# Fitting a minibinder to bacterial 8-oxo-dGTP diphosphatase

An arginine on a beta strand, with a proline beside it, is the landmark of this site on bacterial 8-oxo-dGTP diphosphatase. The binder is a 94-residue helical miniprotein. All structures and binding changes here are computed, and none has been checked by measurement.

Target sequence: MNESAPRHTGSSIIIHDGRGSVLLFLRDDKKEIPYPGMWDLPGGHVEAGETPYRCIVREMMEEIETDVEGCRPFRRYEFRDRTEHVFEMRLELDLERTTLHEGQLLRWFTRGETERTELAYGFNRVLGEWFEAFSG

Starting binder: MSEEEKKEMFEIVKKVVKEVFGGDPDDSWAEFYVEVFSDPKRFKKYLKNYPDSDKKNLKQDLEVLKKLLKKKDLTKSMLKSLEEIEKELKEVLQ

Modelled complex:
Amino acid sequence: MNESAPRHTGSSIIIHDGRGSVLLFLRDDKKEIPYPGMWDLPGGHVEAGETPYRCIVREMMEEIETDVEGCRPFRRYEFRDRTEHVFEMRLELDLERTTLHEGQLLRWFTRGETERTELAYGFNRVLGEWFEAFSG
Amino acid sequence: MSEEEKKEMFEIVKKVVKEVFGGDPDDSWAEFYVEVFSDPKRFKKYLKNYPDSDKKNLKQDLEVLKKLLKKKDLTKSMLKSLEEIEKELKEVLQ
């Protein structure tokens, strides 16, 4: 814990179509942010006085104007830089009609596509574990 | 269900989740169960969206629900919601 940035708590969500595709977003390509231009799970930092569940509900409304109340906790991950609370929800979104307030693009990824793509924040492991649970 | 009932439900559910899961489960589980168990319509949507191939999570949900039904401090509104949801879960899991 002697890095330049303190650890944080994060919430992220695996929004999936029930057919094996998951929703990712392309991060802005800015040098001043972490993981610029990489694909990422939707989510954000848990604020003071906020639970991880309320964080993901707030973030999804702010970022893509999507109500994820009732999303199910999937797993908690301890990463070097953060504790990450991952949620999941089956939710069919029409991406042509979905507003995106942060990041460049939303896209559906199949399992194979996620396996061939280096994701931000170590999310390849998370999605690998989720796909195993989903298929089993 | 009123906001005050949801707050009371949260504390009860938190204890039950700890009993079922063991360890120190974070409050997100209690928030999830309060949200889906307090509204049978929301729970029916949750069930319809659930993958058919893995019912292990629904069995866990039923275990939590059955333990909640044994609690003596539930309101009538909460009992009614839980009983309706129990029926739906059992139908899906049979």

That arginine, target Arg72, initially meets binder Trp29 and Phe32 (helix 2), Tyr46 (helix 3), and Asn57 and Asp61 (helix 4). Each step makes two binder swaps in the parent sequence, meaning the best design so far, and only improvements carry forward.

## Step 1

With leucine in place of Phe32 and phenylalanine in place of Tyr33, the binder is predicted to associate less readily. Phe32 lies along target Gly70 through Pro73, whereas leucine keeps only Pro73 and adds Tyr53. Position 33 hardly participates either way. The binder shifts, and its Tyr46 and Asn57 lose target Arg72.

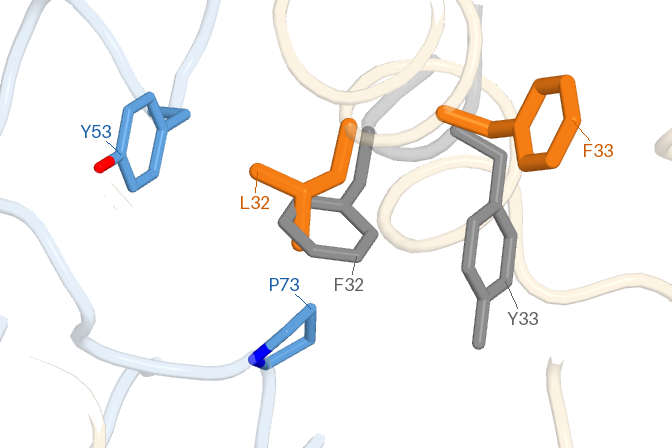
Leucine and phenylalanine (orange) in place of Phe32 and Tyr33 (gray), with target Tyr53 and Pro73 (blue) and the old binder overlaid on the new pose. In every panel, a dashed line is a polar contact in that particular model; the discussion ignores those that don't recur across predictions.

## Step 2

Carrying valine in place of Trp29 and histidine in place of Glu35, the binder is expected to underperform the parent sequence. Histidine removes a like-charge pairing with target Glu69, but valine reaches only Pro73. Losing the indole against target Arg72 may outweigh the electrostatic relief.

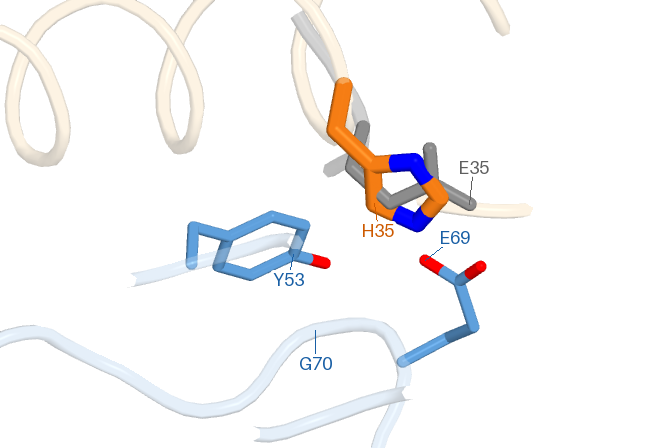
Histidine in place of Glu35, with target Tyr53, Glu69 and Gly70.

## Step 3

With histidine in place of Trp29 and serine in place of Asn49, modelled binding is weaker. The smaller ring also keeps target Pro73 and loses Arg72, although binder Tyr50 now meets that arginine. Serine, on helix 3, only grazes target Met89 and Arg90.

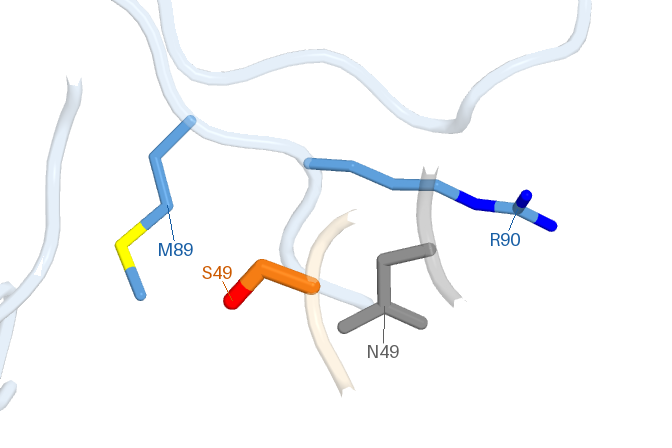
Serine in place of Asn49, with target Met89 and Arg90.

## Step 4

The model suggests that methionine in place of Trp29 and tyrosine in place of Gln60 leave affinity far lower. Methionine merely brushes target Pro73, and tyrosine on helix 4 finds no lasting partner. A flexible chain seems a poor substitute for the broad indole.

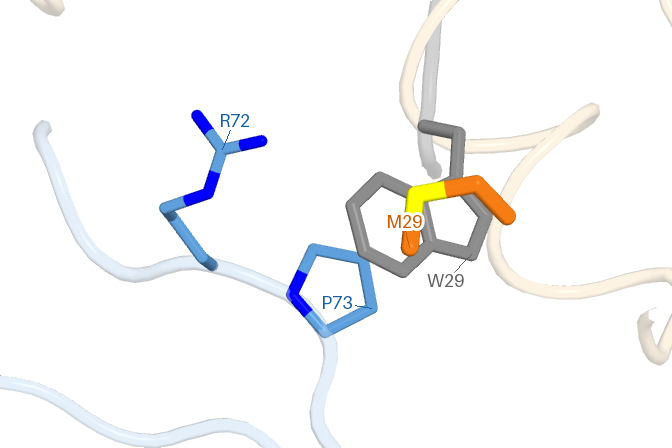
Methionine in place of Trp29, with target Arg72 and Pro73.

## Step 5

On this prediction, glutamate in place of both Phe32 and Arg42 would make binding much weaker. No reliable pose emerges. Plausibly, a carboxylate is costly to bury where the ring sat, while the new helix 3 acid repels target Glu69.

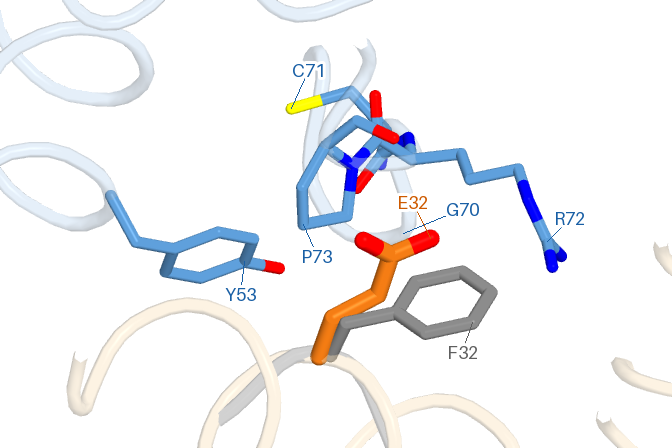
Glutamate in place of Phe32, overlaid on the earlier pose, with target Tyr53 and Gly70 through Pro73.

## Step 6

The variant with asparagine in place of Asp26 and aspartate in place of Asn49 is predicted to associate far less readily. Loop residue 26 still touches target His85 but loses its hydrogen bond, while Asp49 gains a backbone hydrogen bond with target Arg90. These modest changes do not readily explain so large a drop.

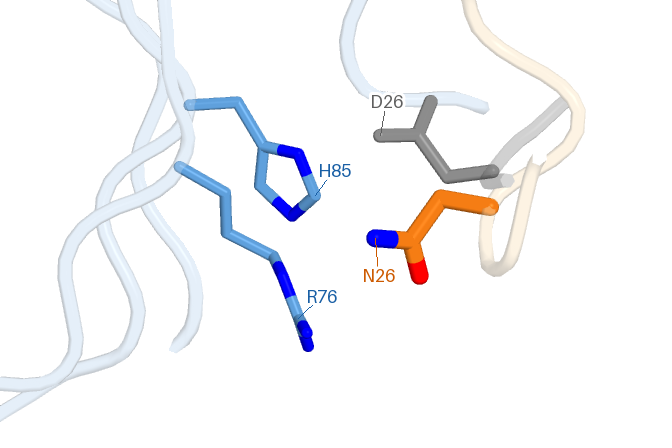
Asparagine in place of Asp26, with target Arg76 and His85.

## Step 7

Carrying arginine in place of Glu35 and tyrosine in place of Asp61, the binder is expected to fall far short of the parent sequence. Its placement is uncertain. Arginine should complement target Glu69, so removing Asp61's salt bridge to target Arg72 is the likelier cause.

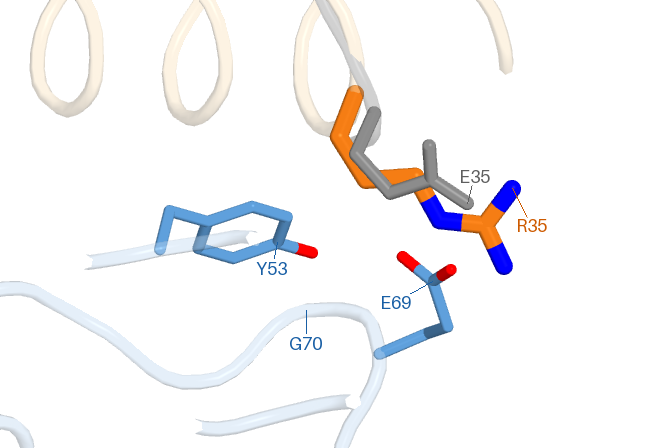
Arginine in place of Glu35, with target Tyr53, Glu69 and Gly70.

## Step 8

With tyrosine in place of Trp29 and glutamine in place of Asp61, modelled binding is much weaker. There is no dependable pose to inspect, but both swaps alter partners of target Arg72, shrinking its aromatic cover and removing a countercharge.

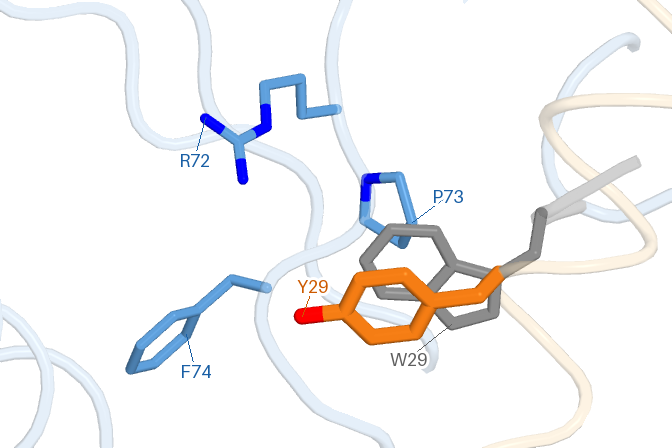
Tyrosine in place of Trp29, with target Arg72, Pro73 and Phe74.

## Step 9

The model suggests that alanine in place of Phe32 and tryptophan in place of Tyr46 leave affinity far lower. The pose is unresolved. A methyl group probably cannot cover target Gly70 through Pro73, and tryptophan lacks the hydroxyl that tyrosine can offer target Arg72.

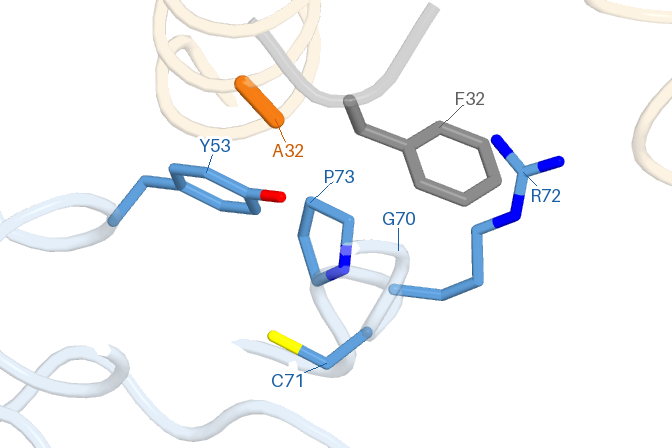
Alanine in place of Phe32, with target Tyr53 and Gly70 through Pro73.

## Step 10

On this prediction, glutamine in place of Tyr46 and tryptophan in place of Asp61 would weaken binding greatly. No convincing complex forms. The original residues give target Arg72 a hydrogen bond and a salt bridge, which a shorter amide and a bulky neutral ring are unlikely to reproduce.

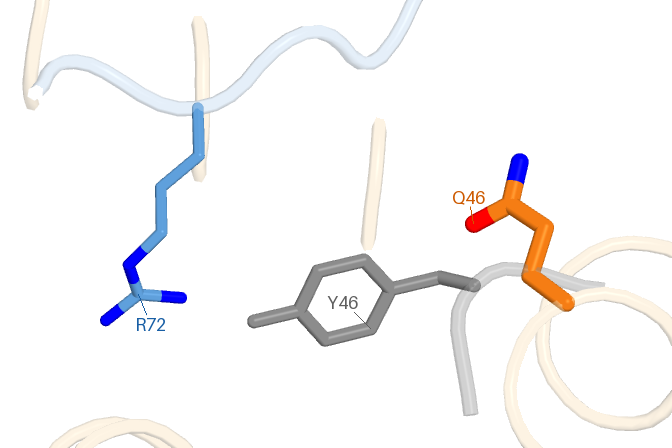
Glutamine in place of Tyr46, overlaid on the earlier pose, with target Arg72.

## Step 11

With glutamate in place of Lys48 and histidine in place of Asn57, the binder is predicted to associate about as readily as before. Position 48, on helix 3, stays off the interface, and histidine rests against target Arg72 as asparagine did. A new salt bridge from binder Asp26 to target Arg76 brings no evident gain, so the starting design remains the parent sequence.

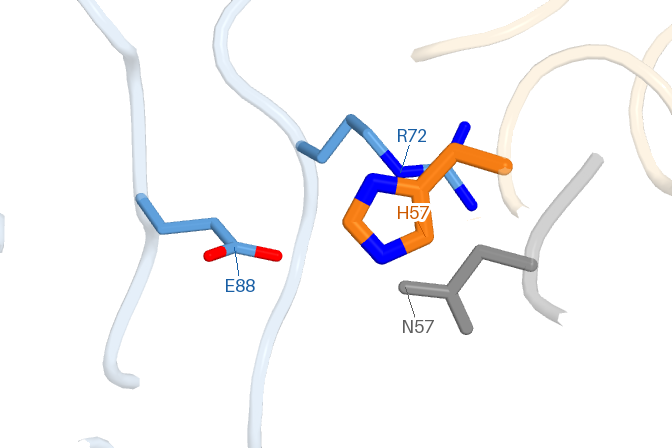
Histidine in place of Asn57, with target Arg72 and Glu88.

## Step 12

Carrying tyrosine in place of Pro51 and glutamate in place of Gln60, the binder is expected to outperform the parent sequence by a wide margin. Where proline had no stable contact, the loop tyrosine reaches target His16, Arg90 and Phe134. Glutamate turns a glancing contact with target Arg72 into a second salt bridge. Elsewhere, binder Ser28 hydrogen-bonds to the backbone of target Tyr53, and binder Glu31 pairs with target Arg54. Either swap could drive the gain, and both carry forward.

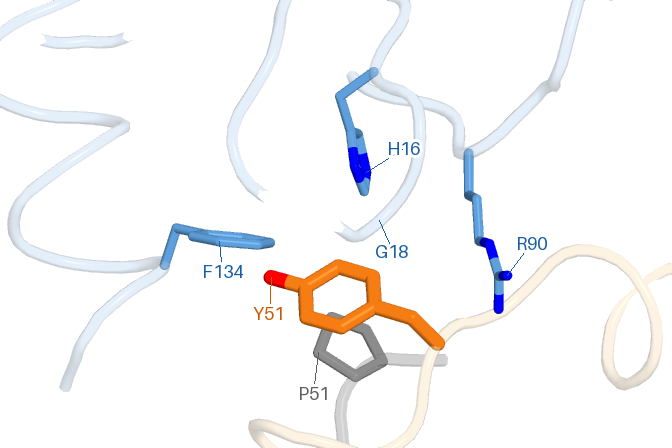
Tyrosine in place of Pro51, with target His16, Gly18, Arg90 and Phe134.

## Step 13

With arginine in place of Glu31 and isoleucine in place of Tyr50, modelled binding is much weaker than for the new parent sequence. Glu31, on helix 2, lay against target Thr51 and Tyr53 and paired with Arg54. The binder now shifts, leaving its Arg31 near target Arg76. Loop position 50 is marginal either way, so charge reversal is the more plausible cause.

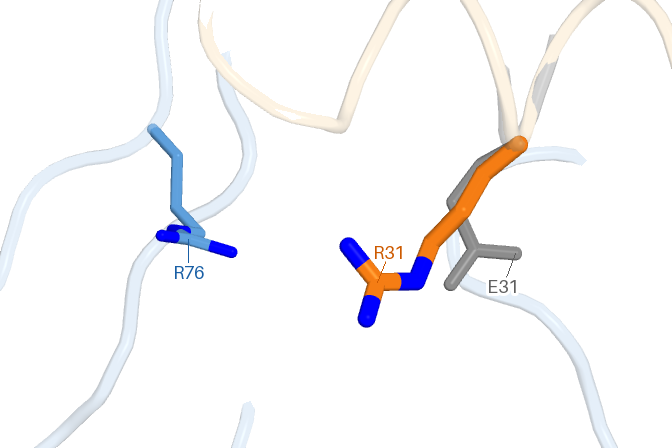
Arginine in place of Glu31, with target Arg76 and the old binder overlaid on the new pose.

## Step 14

The model suggests that isoleucine in place of Glu35 and valine in place of Tyr50 leave affinity higher. Isoleucine sits against target Tyr53 and Glu69, probably relieving repulsion while adding nonpolar contact. Valine, like the tyrosine before it, only skims target Arg90. Binder Ser28 trades target Tyr53 for Pro73, and binder Asp26 regains its hydrogen bond to target His85. Both swaps join the parent sequence.

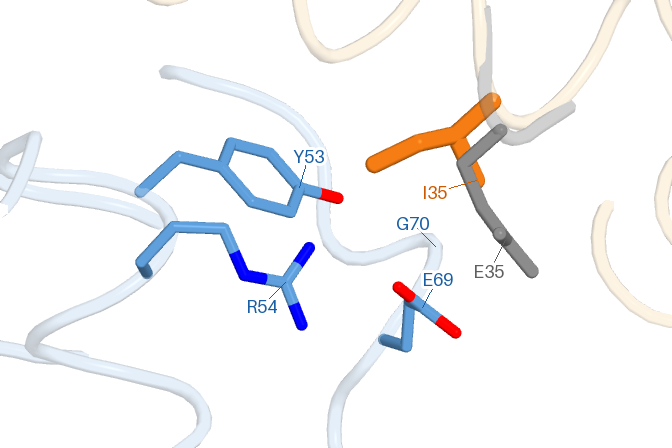
Isoleucine in place of Glu35, with target Tyr53, Arg54, Glu69 and Gly70.

## Step 15

On this prediction, lysine in place of Glu4 and alanine in place of Tyr51 would make little difference to binding. Position 4, on helix 1, has no regular target partner. Alanine gives up a hydrogen bond to the backbone of target Gly18 and contact with Phe134. That tolerance hints that Glu60 mattered more in step 12. Neither swap is kept.

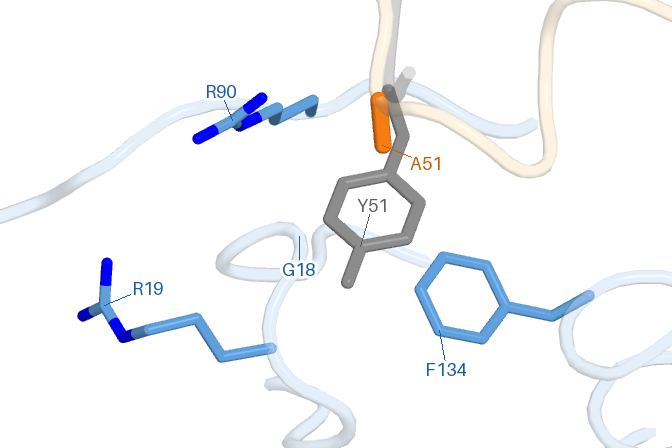
Alanine in place of Tyr51, with target Gly18, Arg19, Arg90 and Phe134.

## Step 16

The variant with glutamate in place of Asp52 and valine in place of Ser53 is predicted to associate about as readily as the parent sequence, which stays. Neither loop position engages the target appreciably. Binder Asn49 and Tyr51 slip off target Arg90 and Phe134 respectively, again suggesting a forgiving edge.

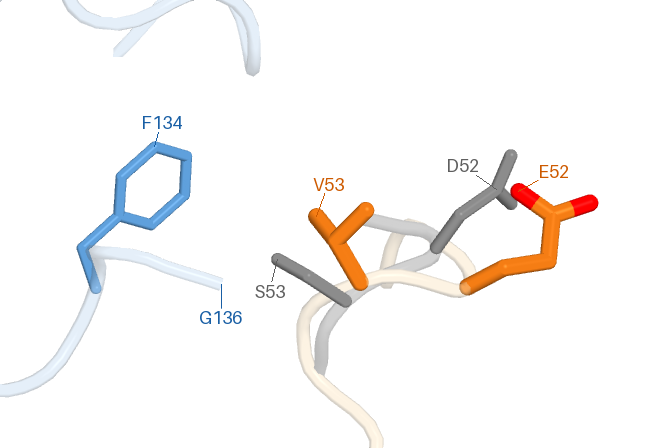
Glutamate and valine in place of Asp52 and Ser53, with target Phe134 and Gly136.

## Step 17

Carrying phenylalanine in place of Trp29 and serine in place of Tyr51, the binder is expected to underperform the parent sequence badly. It cannot be placed reliably. Since alanine was tolerated at position 51, suspicion falls on losing the indole over target Arg72 and Pro73, though neither swap is tested alone.

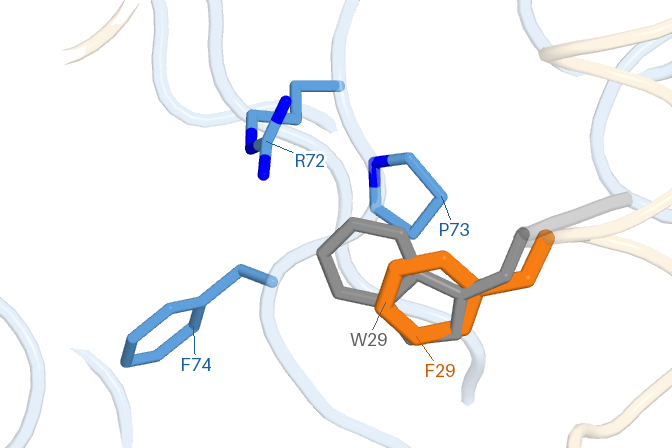
Phenylalanine in place of Trp29, with target Arg72, Pro73 and Phe74.

## What this target wants

The best design comes from step 14, carries Ile35, Val50, Tyr51 and Glu60, and is predicted to bind far better than the start.

Final binder: MSEEEKKEMFEIVKKVVKEVFGGDPDDSWAEFYVIVFSDPKRFKKYLKNVYDSDKKNLKEDLEVLKKLLKKKDLTKSMLKSLEEIEKELKEVLQ

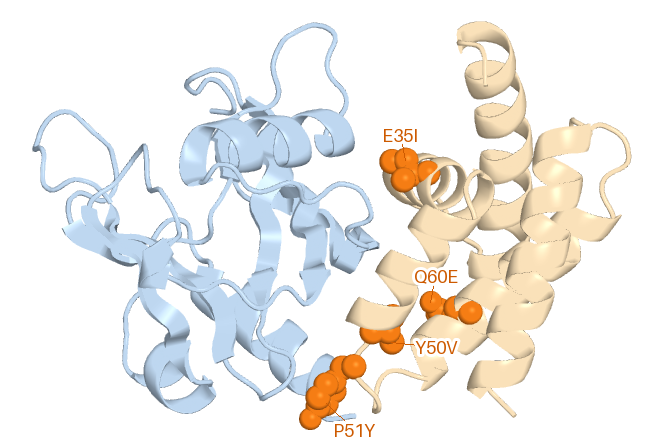
The final complex, with the target pale blue, the binder pale orange and side chains that differ from the start as orange spheres.

The predictions favor surrounding target Arg72 with both aromatic surface and negative charge. Binder Trp29 and Phe32 cover it and the neighboring proline, Tyr46 and Asn57 hydrogen-bond to it, and Glu60 and Asp61 supply salt bridges.

Around that core, they favor acids at binder positions 26, facing target His85, and 31, near target Thr51 and Arg54. Nonpolar isoleucine appears to suit position 35, between target Tyr53 and Glu69. Binder loop positions 51 to 53 look more permissive.

The swaps to avoid are those that shrink Trp29 or Phe32, remove the charge of Asp26 or Asp61, or make position 31 positive. Every variant replacing Trp29 or Tyr46 loses predicted affinity, even with another aromatic ring in its place. Because the swaps come in pairs, each of these single-position preferences remains an inference.